Mutations in a nanobody designed against UPF0235 protein CMH53_03495

The target was UPF0235 protein CMH53_03495 from a Myxococcales bacterium.

Target sequence: MDLNDQWACVRPSAEGVVVSIRLQPNARRSGVKGFWQQSIRIAVGAPPIEGRANTALLSWLSTQLDVPKNEIRWVRGQHSRDKRLWLPISQRVFIERIRSLLGS

Starting nanobody, numbered sequentially like the target: EVQLVESGGGLVQTGGSLRLSCTASGSIFRLYNMGWYRQVPGTQYELVAGIFYDGETLYEDSVKGRFTISRDNAKNTLYLQMNSLKPEDTGMYYCAGNVYNSPKYSWGQGTQVTVSS

Backbone model:
Amino acid sequence: MDLNDQWACVRPSAEGVVVSIRLQPNARRSGVKGFWQQSIRIAVGAPPIEGRANTALLSWLSTQLDVPKNEIRWVRGQHSRDKRLWLPISQRVFIERIRSLLGS
Amino acid sequence: EVQLVESGGGLVQTGGSLRLSCTASGSIFRLYNMGWYRQVPGTQYELVAGIFYDGETLYEDSVKGRFTISRDNAKNTLYLQMNSLKPEDTGMYYCAGNVYNSPKYSWGQGTQVTVSS
């Protein structure tokens, strides 16, 4: 584990990026909660029941990153708070949008 | 940049208890996600327990029910209460943290925990 990588939560892969996410369900509002280890912490309003939190995460990402929801791919962690997803955007675009969300 | 100093390690018998402390200086402690890590020889650090800036906690499965992470923001101090210690808990324990909105981590120097049979 290398906790000193600046943006270890996002890595280029296959003409997109793989993103490591620590999910926080049951939040009052969905949003970026900051960084944790090699992941970005993202909160969603939905409970962690029968895929509801996962669905809320994909919808939120789709909206905030302007990515079609059906183009987001699970890499791992569908049954864990520690998620890895593939997104069809560049690392630069991901970083810029996450910085904007952290700054608001 | 935060500076972190661990204390409270030592030698203890199986079944015993230790309380680790980590004192922070030089930055705003209340904004930090904090964690206790232990190093398995020849491998990377392993997260033992974490506490987010907003108070949410998490634990490695092997320590759940035995270890309790807590923080005192007024004293800029992170704690790990370790109960029912086992020989496999032996290791160098580090406190580390990041300001919630930065991926950059600060690390302490470590404190040794040794659990004898």

Every structure and binding outcome described here came from computation, not from experiment.

The first step applied p.Asn33Met + p.Tyr100Glu to the nanobody. Asn33, in CDR1, hydrogen-bonded to the backbone of target Phe35 and lay against target Trp36, while Tyr100, in CDR3, made a backbone-to-backbone hydrogen bond with the same Phe35. Computed binding went down sharply, and no reliable pose emerged. Methionine cannot reproduce the amide's hydrogen bonding, a plausible cause, although either mutation could have been responsible.

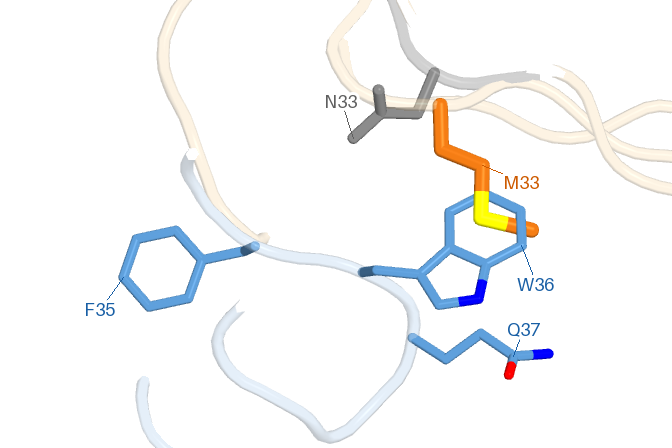
The p.Asn33Met variant laid onto the earlier pose near target Phe35, Trp36 and Gln37, with the old side chain gray, the new one orange and target residues blue. These views use one predicted model apiece and draw its polar contacts as dashes; the text follows the consensus of the predictions, so the two can differ.

Still on the starting design, p.Met34Arg replaced a CDR1 residue that only grazed target Trp36. The variant was predicted to bind far more weakly and could not be placed with confidence. This position usually points into a nanobody's core, where a buried charge might disturb the fold.

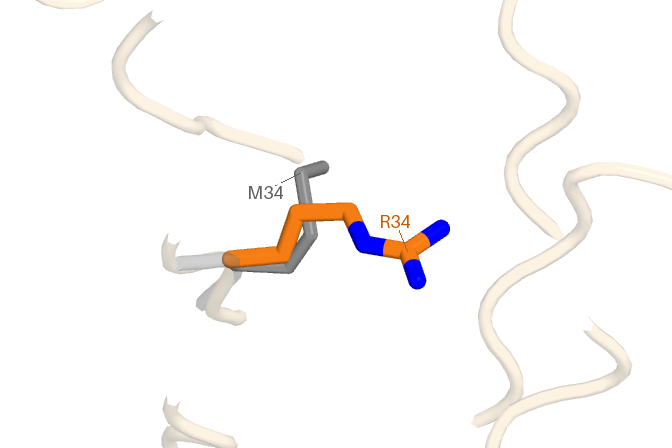
The p.Met34Arg variant laid onto the earlier pose, with no target residue near enough to draw.

In CDR2, p.Asp54Ser + p.Leu58Gln altered an aspartate that formed salt bridges with target Lys33 and Arg41, and a leucine that rested on target Trp36. The pair was expected to hurt badly. No dependable complex was modelled, perhaps because neutral serine gave up the charge pairing, though the glutamine's share was unknown.

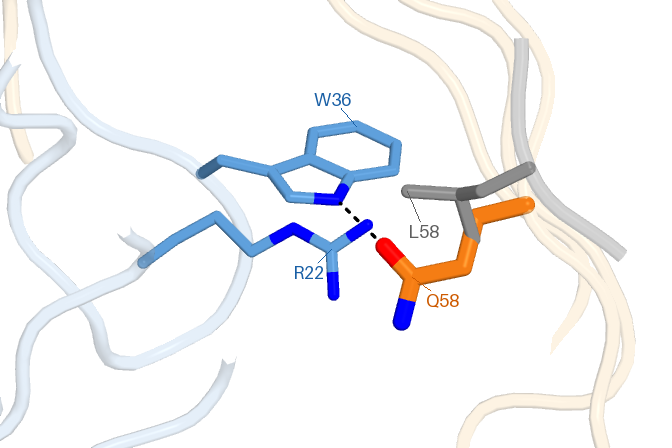
The p.Leu58Gln site with target Arg22 and Trp36.

Next came p.Phe52Leu + p.Asn101Thr. Phe52, in CDR2, lay against target Trp36 and Arg41, and Asn101, in CDR3, brushed target Phe35 and Leu102. Computed binding went up, and this variant became the current lead. Both new residues kept the same neighbors. Elsewhere, binder Glu56 gained a salt bridge to target Arg22 and binder Pro103 reached target Trp7, while binder Asp54 lost target Lys33. The smaller leucine may have let the surfaces settle differently, but neither mutation was tested alone.

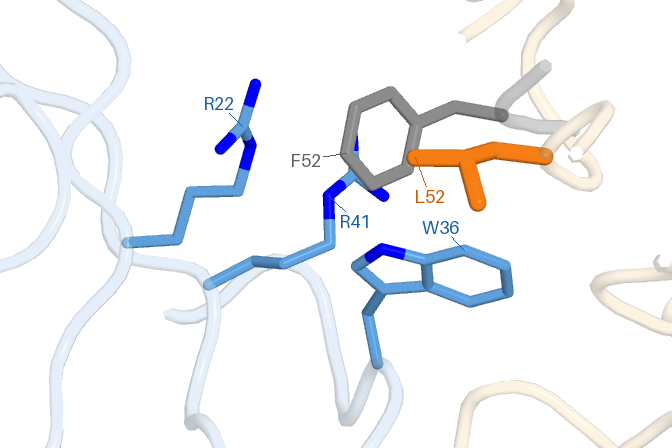
The p.Phe52Leu site with target Arg22, Trp36 and Arg41.

The following step made p.Pro103Ile + p.Tyr105Glu in CDR3. Pro103 touched target Gln6, Trp7 and Phe35; Tyr105 lay against target Leu3 and Gln37 and hydrogen-bonded to the latter's backbone. The result was predicted to bind more tightly and took over as the current lead. Ile103 fitted against target Gln6, Phe35 and Gln38, with a backbone hydrogen bond to Gln38, and binder Thr101 gained one to Gln6. Glu105 made only glancing contact, and binder Glu56 lost target Arg22. A better-seated loop may have outweighed the tyrosine's lost contacts.

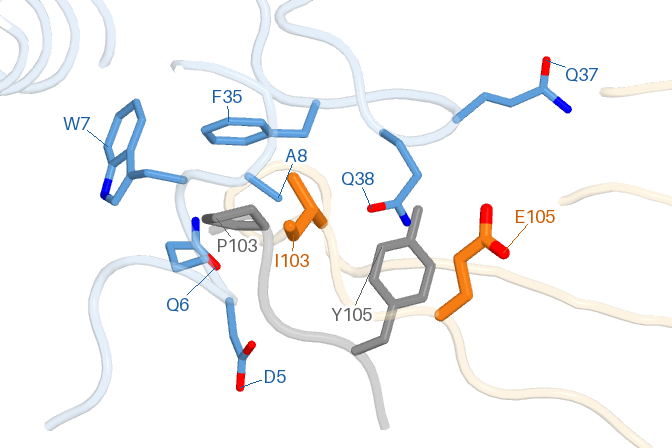
The p.Pro103Ile and p.Tyr105Glu sites with target Gln6, Phe35, Gln37, Gln38 and nearby residues.

In the same loop, p.Ser102Thr + p.Glu105Arg changed a serine hydrogen-bonded to target Gln6 and the glutamate that skimmed target Gln37 and Gln38. Computed binding fell steeply. Thr102 lost the serine's bond, and Arg105 scarcely reached target Gln37. Hydrogen bonds from binder Asn98 to target Phe35 and binder Ile103 to target Gln38 also disappeared, although binder Glu56 regained target Arg22. The added methyl group, the reversed charge or both may have unseated the loop.

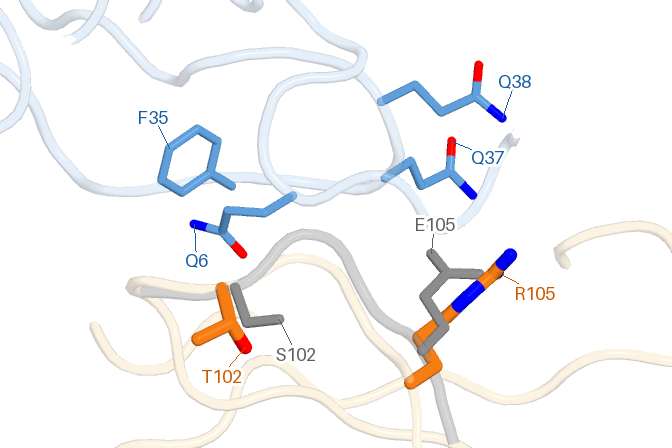
The p.Ser102Thr and p.Glu105Arg sites with target Gln6, Phe35, Gln37 and Gln38.

With p.Met34Val, the CDR1 methionine at the fringe of target Trp36 was exchanged again. Computed binding was essentially unchanged, and the current lead stayed. Valine made the same marginal contact. Its tolerance, unlike arginine's, suggested a structural position that needed a nonpolar side chain.

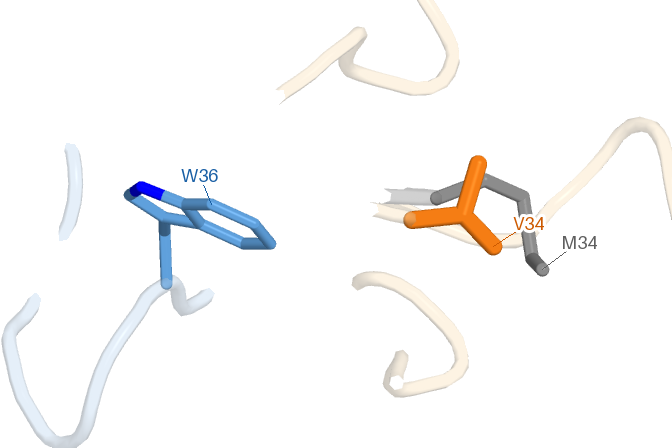
The p.Met34Val site with target Trp36.

The pair p.Leu52Phe + p.Ile103Pro restored two starting residues. Leu52 had been lying against target Trp36 and Arg41, and Ile103 against target Gln6, Phe35 and Gln38. This variant was predicted to bind much more weakly. Phe52 kept the same partners, and Pro103 retained the backbone bond to target Gln38 but no longer nestled against that residue. Binder Thr101 lost its bond to target Gln6. At least one of the replaced residues therefore seemed important to the current lead.

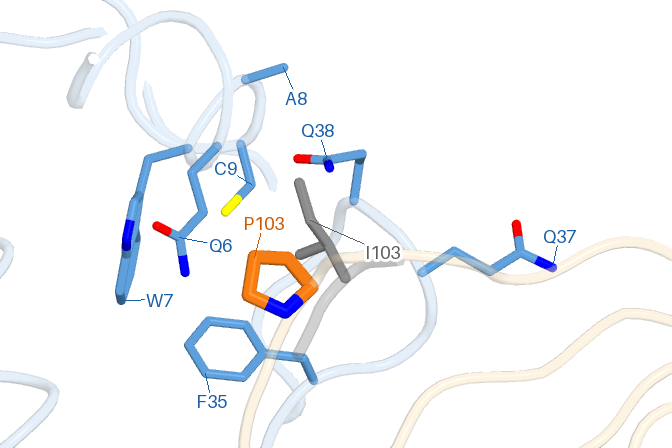
The p.Ile103Pro site with target Gln6, Phe35, Gln38 and nearby residues.

On its own, p.Asn33Tyr removed the CDR1 amide that bonded to the backbone of target Phe35 and touched target Trp36. It was expected to hurt severely, and no trustworthy pose was found. Together with the earlier methionine variant, this suggested a site suited to a short polar side chain, with little room for bulk.

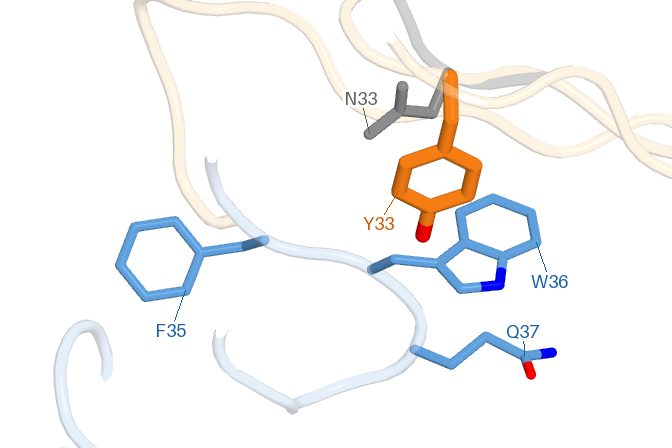
The p.Asn33Tyr variant laid onto the earlier pose near target Phe35, Trp36 and Gln37.

Another step, p.Ile103Met, replaced the CDR3 isoleucine that met target Gln6, Phe35 and Gln38. Computed binding went down. Methionine spread across target Trp7, Ala8, Cys9, Phe35 and Gln38, but its backbone no longer bonded to Gln38, and binder Thr101 lost its bond to target Gln6. Isoleucine's compact, branched shape probably positioned the loop better, which wider contact could not make up for.

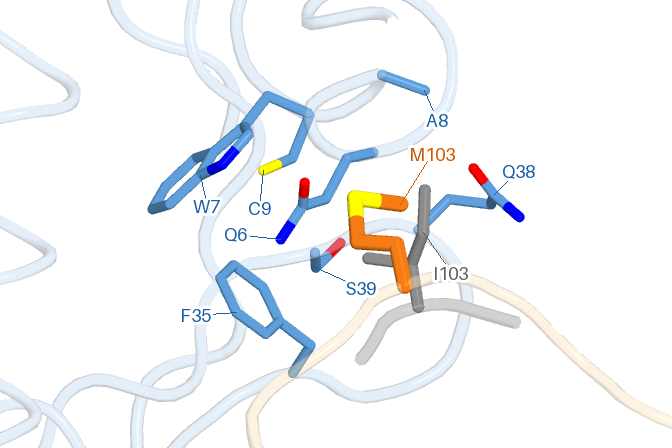
The p.Ile103Met site with target Gln6, Trp7, Ala8, Cys9, Phe35, Gln38 and Ser39.

In p.Tyr53Arg, the residue exchanged was a CDR2 tyrosine lightly touching target Lys33 and Arg41. Weaker binding was predicted. The arginine found no stable partner on the target, plausibly because those positively charged neighbors repelled it.

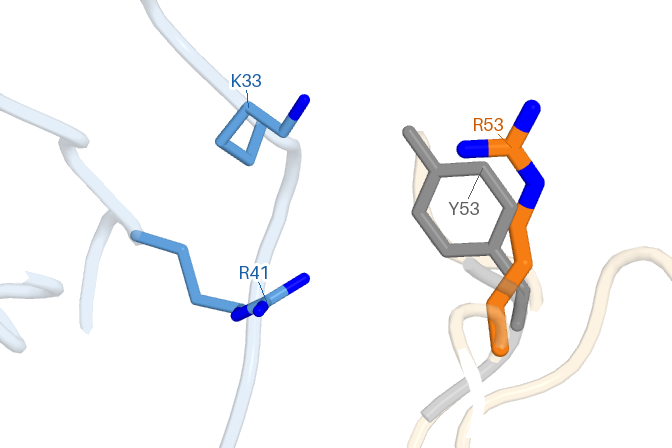
The p.Tyr53Arg site with target Lys33 and Arg41.

Further along CDR2, p.Leu58Glu replaced the leucine resting on target Trp36. The mutation was expected to help, and it was carried forward into the current lead. Glu58 formed salt bridges with target Arg22 and Arg81 and a hydrogen bond with Trp36. Binder Leu47 gained contact with target Gln37, while binder Glu56 lost its salt bridge to target Arg41. A carboxylate apparently served both the arginines and the tryptophan's ring NH, as leucine could not.

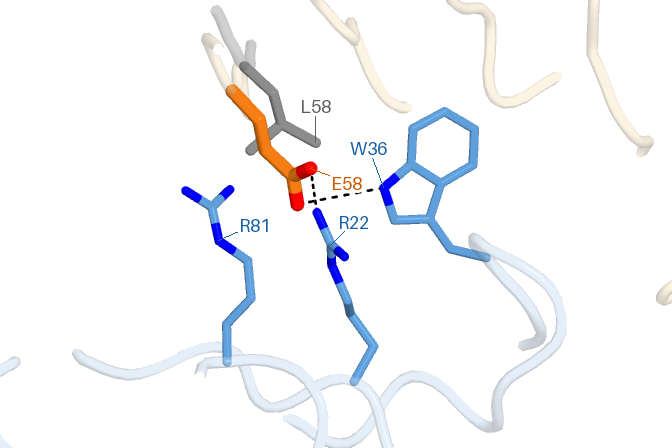
The p.Leu58Glu site with target Arg22, Trp36 and Arg81.

The mutation p.Leu52Ile swapped the CDR2 leucine against target Trp36 and Arg41 for its isomer. Computed binding dropped. Isoleucine touched the same residues, so the contacts offered no explanation; branching closer to the backbone may have fitted less well.

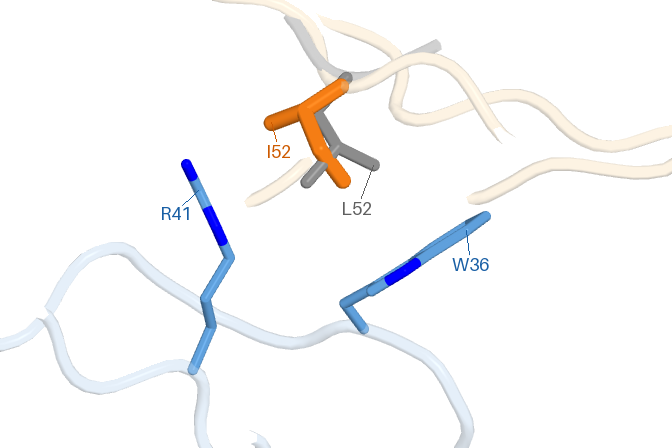
The p.Leu52Ile site with target Trp36 and Arg41.

At the start of CDR2, p.Gly50Asp added a side chain where glycine had only just met target Trp36. The nanobody was predicted to bind far more weakly, with no convincing pose. Glycine probably left room for the tryptophan, which aspartate would crowd with both bulk and charge.

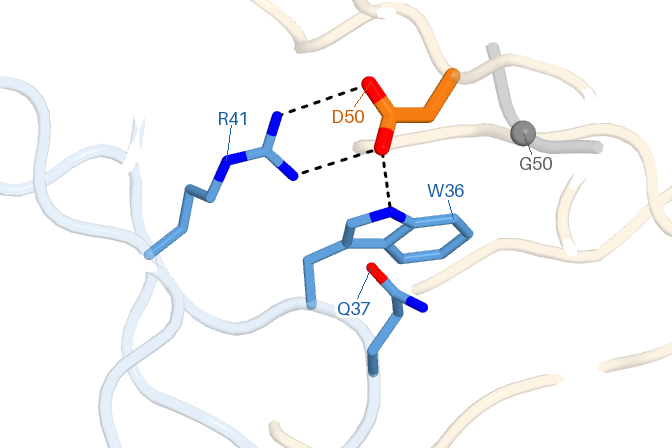
The p.Gly50Asp site with target Trp36, Gln37 and Arg41.

The combination p.Gly50Thr + p.Ile103Leu changed that glycine and the isoleucine, which now touched target Gln6, Cys9, Phe35 and Gln38 and made backbone hydrogen bonds to both glutamines. Computed binding went down heavily. Thr50 pressed against and hydrogen-bonded to target Trp36, but binder Glu58 lost its own bond to that residue. Glu58 also picked up target Arg41, which binder Asp54 lost. Leu103 reached target Trp7 but let go of Gln6. Crowding at the tryptophan, a shifted CDR3 or both could have been the cause.

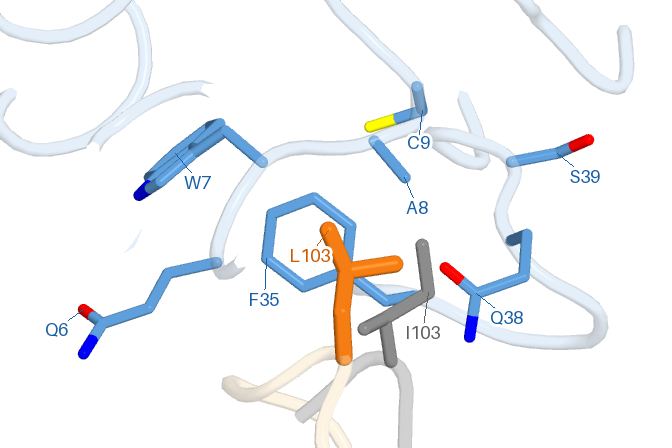
The p.Ile103Leu site with target Gln6, Trp7, Cys9, Phe35, Gln38 and nearby residues.

In p.Leu52Arg + p.Tyr100Val, the residues replaced were the leucine against target Trp36 and Arg41 and the tyrosine whose backbone paired with target Phe35. Together they were expected to hurt greatly, and the complex could not be modelled with confidence. Arg52 would have put positive charge beside target Arg41, and valine might have reshaped CDR3, but their effects were not separated.

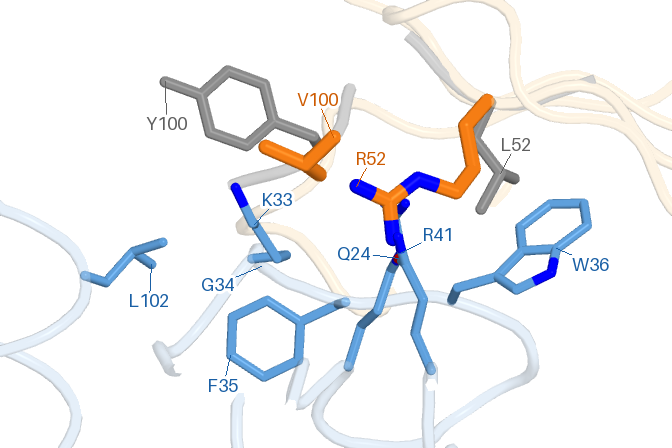
The p.Leu52Arg + p.Tyr100Val variant laid onto the earlier pose near target Phe35, Trp36, Arg41 and neighboring residues.

The best design overall carried p.Phe52Leu + p.Leu58Glu + p.Asn101Thr + p.Pro103Ile + p.Tyr105Glu. It was predicted to bind far more tightly than the starting nanobody, with a confidently modelled interface.

Final sequence: EVQLVESGGGLVQTGGSLRLSCTASGSIFRLYNMGWYRQVPGTQYELVAGILYDGETEYEDSVKGRFTISRDNAKNTLYLQMNSLKPEDTGMYYCAGNVYTSIKESWGQGTQVTVSS

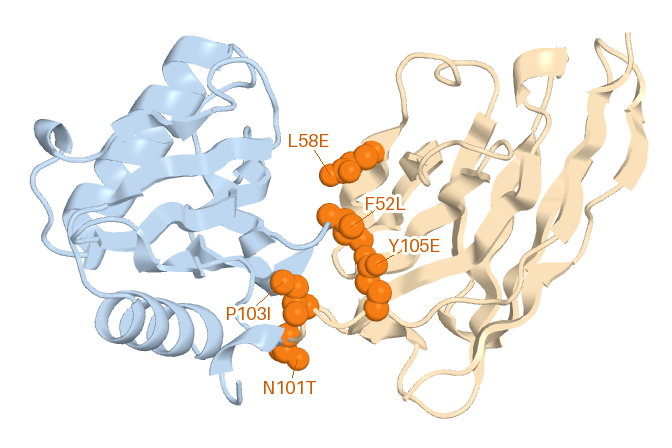
The whole final complex, with the target pale blue, the binder pale orange and side chains differing from the start as orange spheres.

The predictions favored a binder built around the target strand bearing Phe35 and Trp36. The backbone of Phe35 took hydrogen bonds from binder Asn33, Asn98 and the backbone of Tyr100. Trp36 was best accommodated by leucines at binder positions 47 and 52, with glycine leaving space at 50. The target's basic patch favored acidic partners: binder Asp54 for Arg41, and binder Glu58 for Arg22 and Arg81. In CDR3, the preferred arrangement had Thr101 and Ser102 hydrogen-bonding to target Gln6, and branched, nonpolar Ile103 fitting among target Gln6, Cys9, Phe35 and Gln38.

The predictions argued against bulk at binder position 33, a side chain at 50, positive charge in CDR2 near the basic patch, and charge at the probably buried position 34. Even similar hydrophobic replacements for Leu52 or Ile103 lowered computed binding, and added contacts did not pay when existing hydrogen bonds were lost.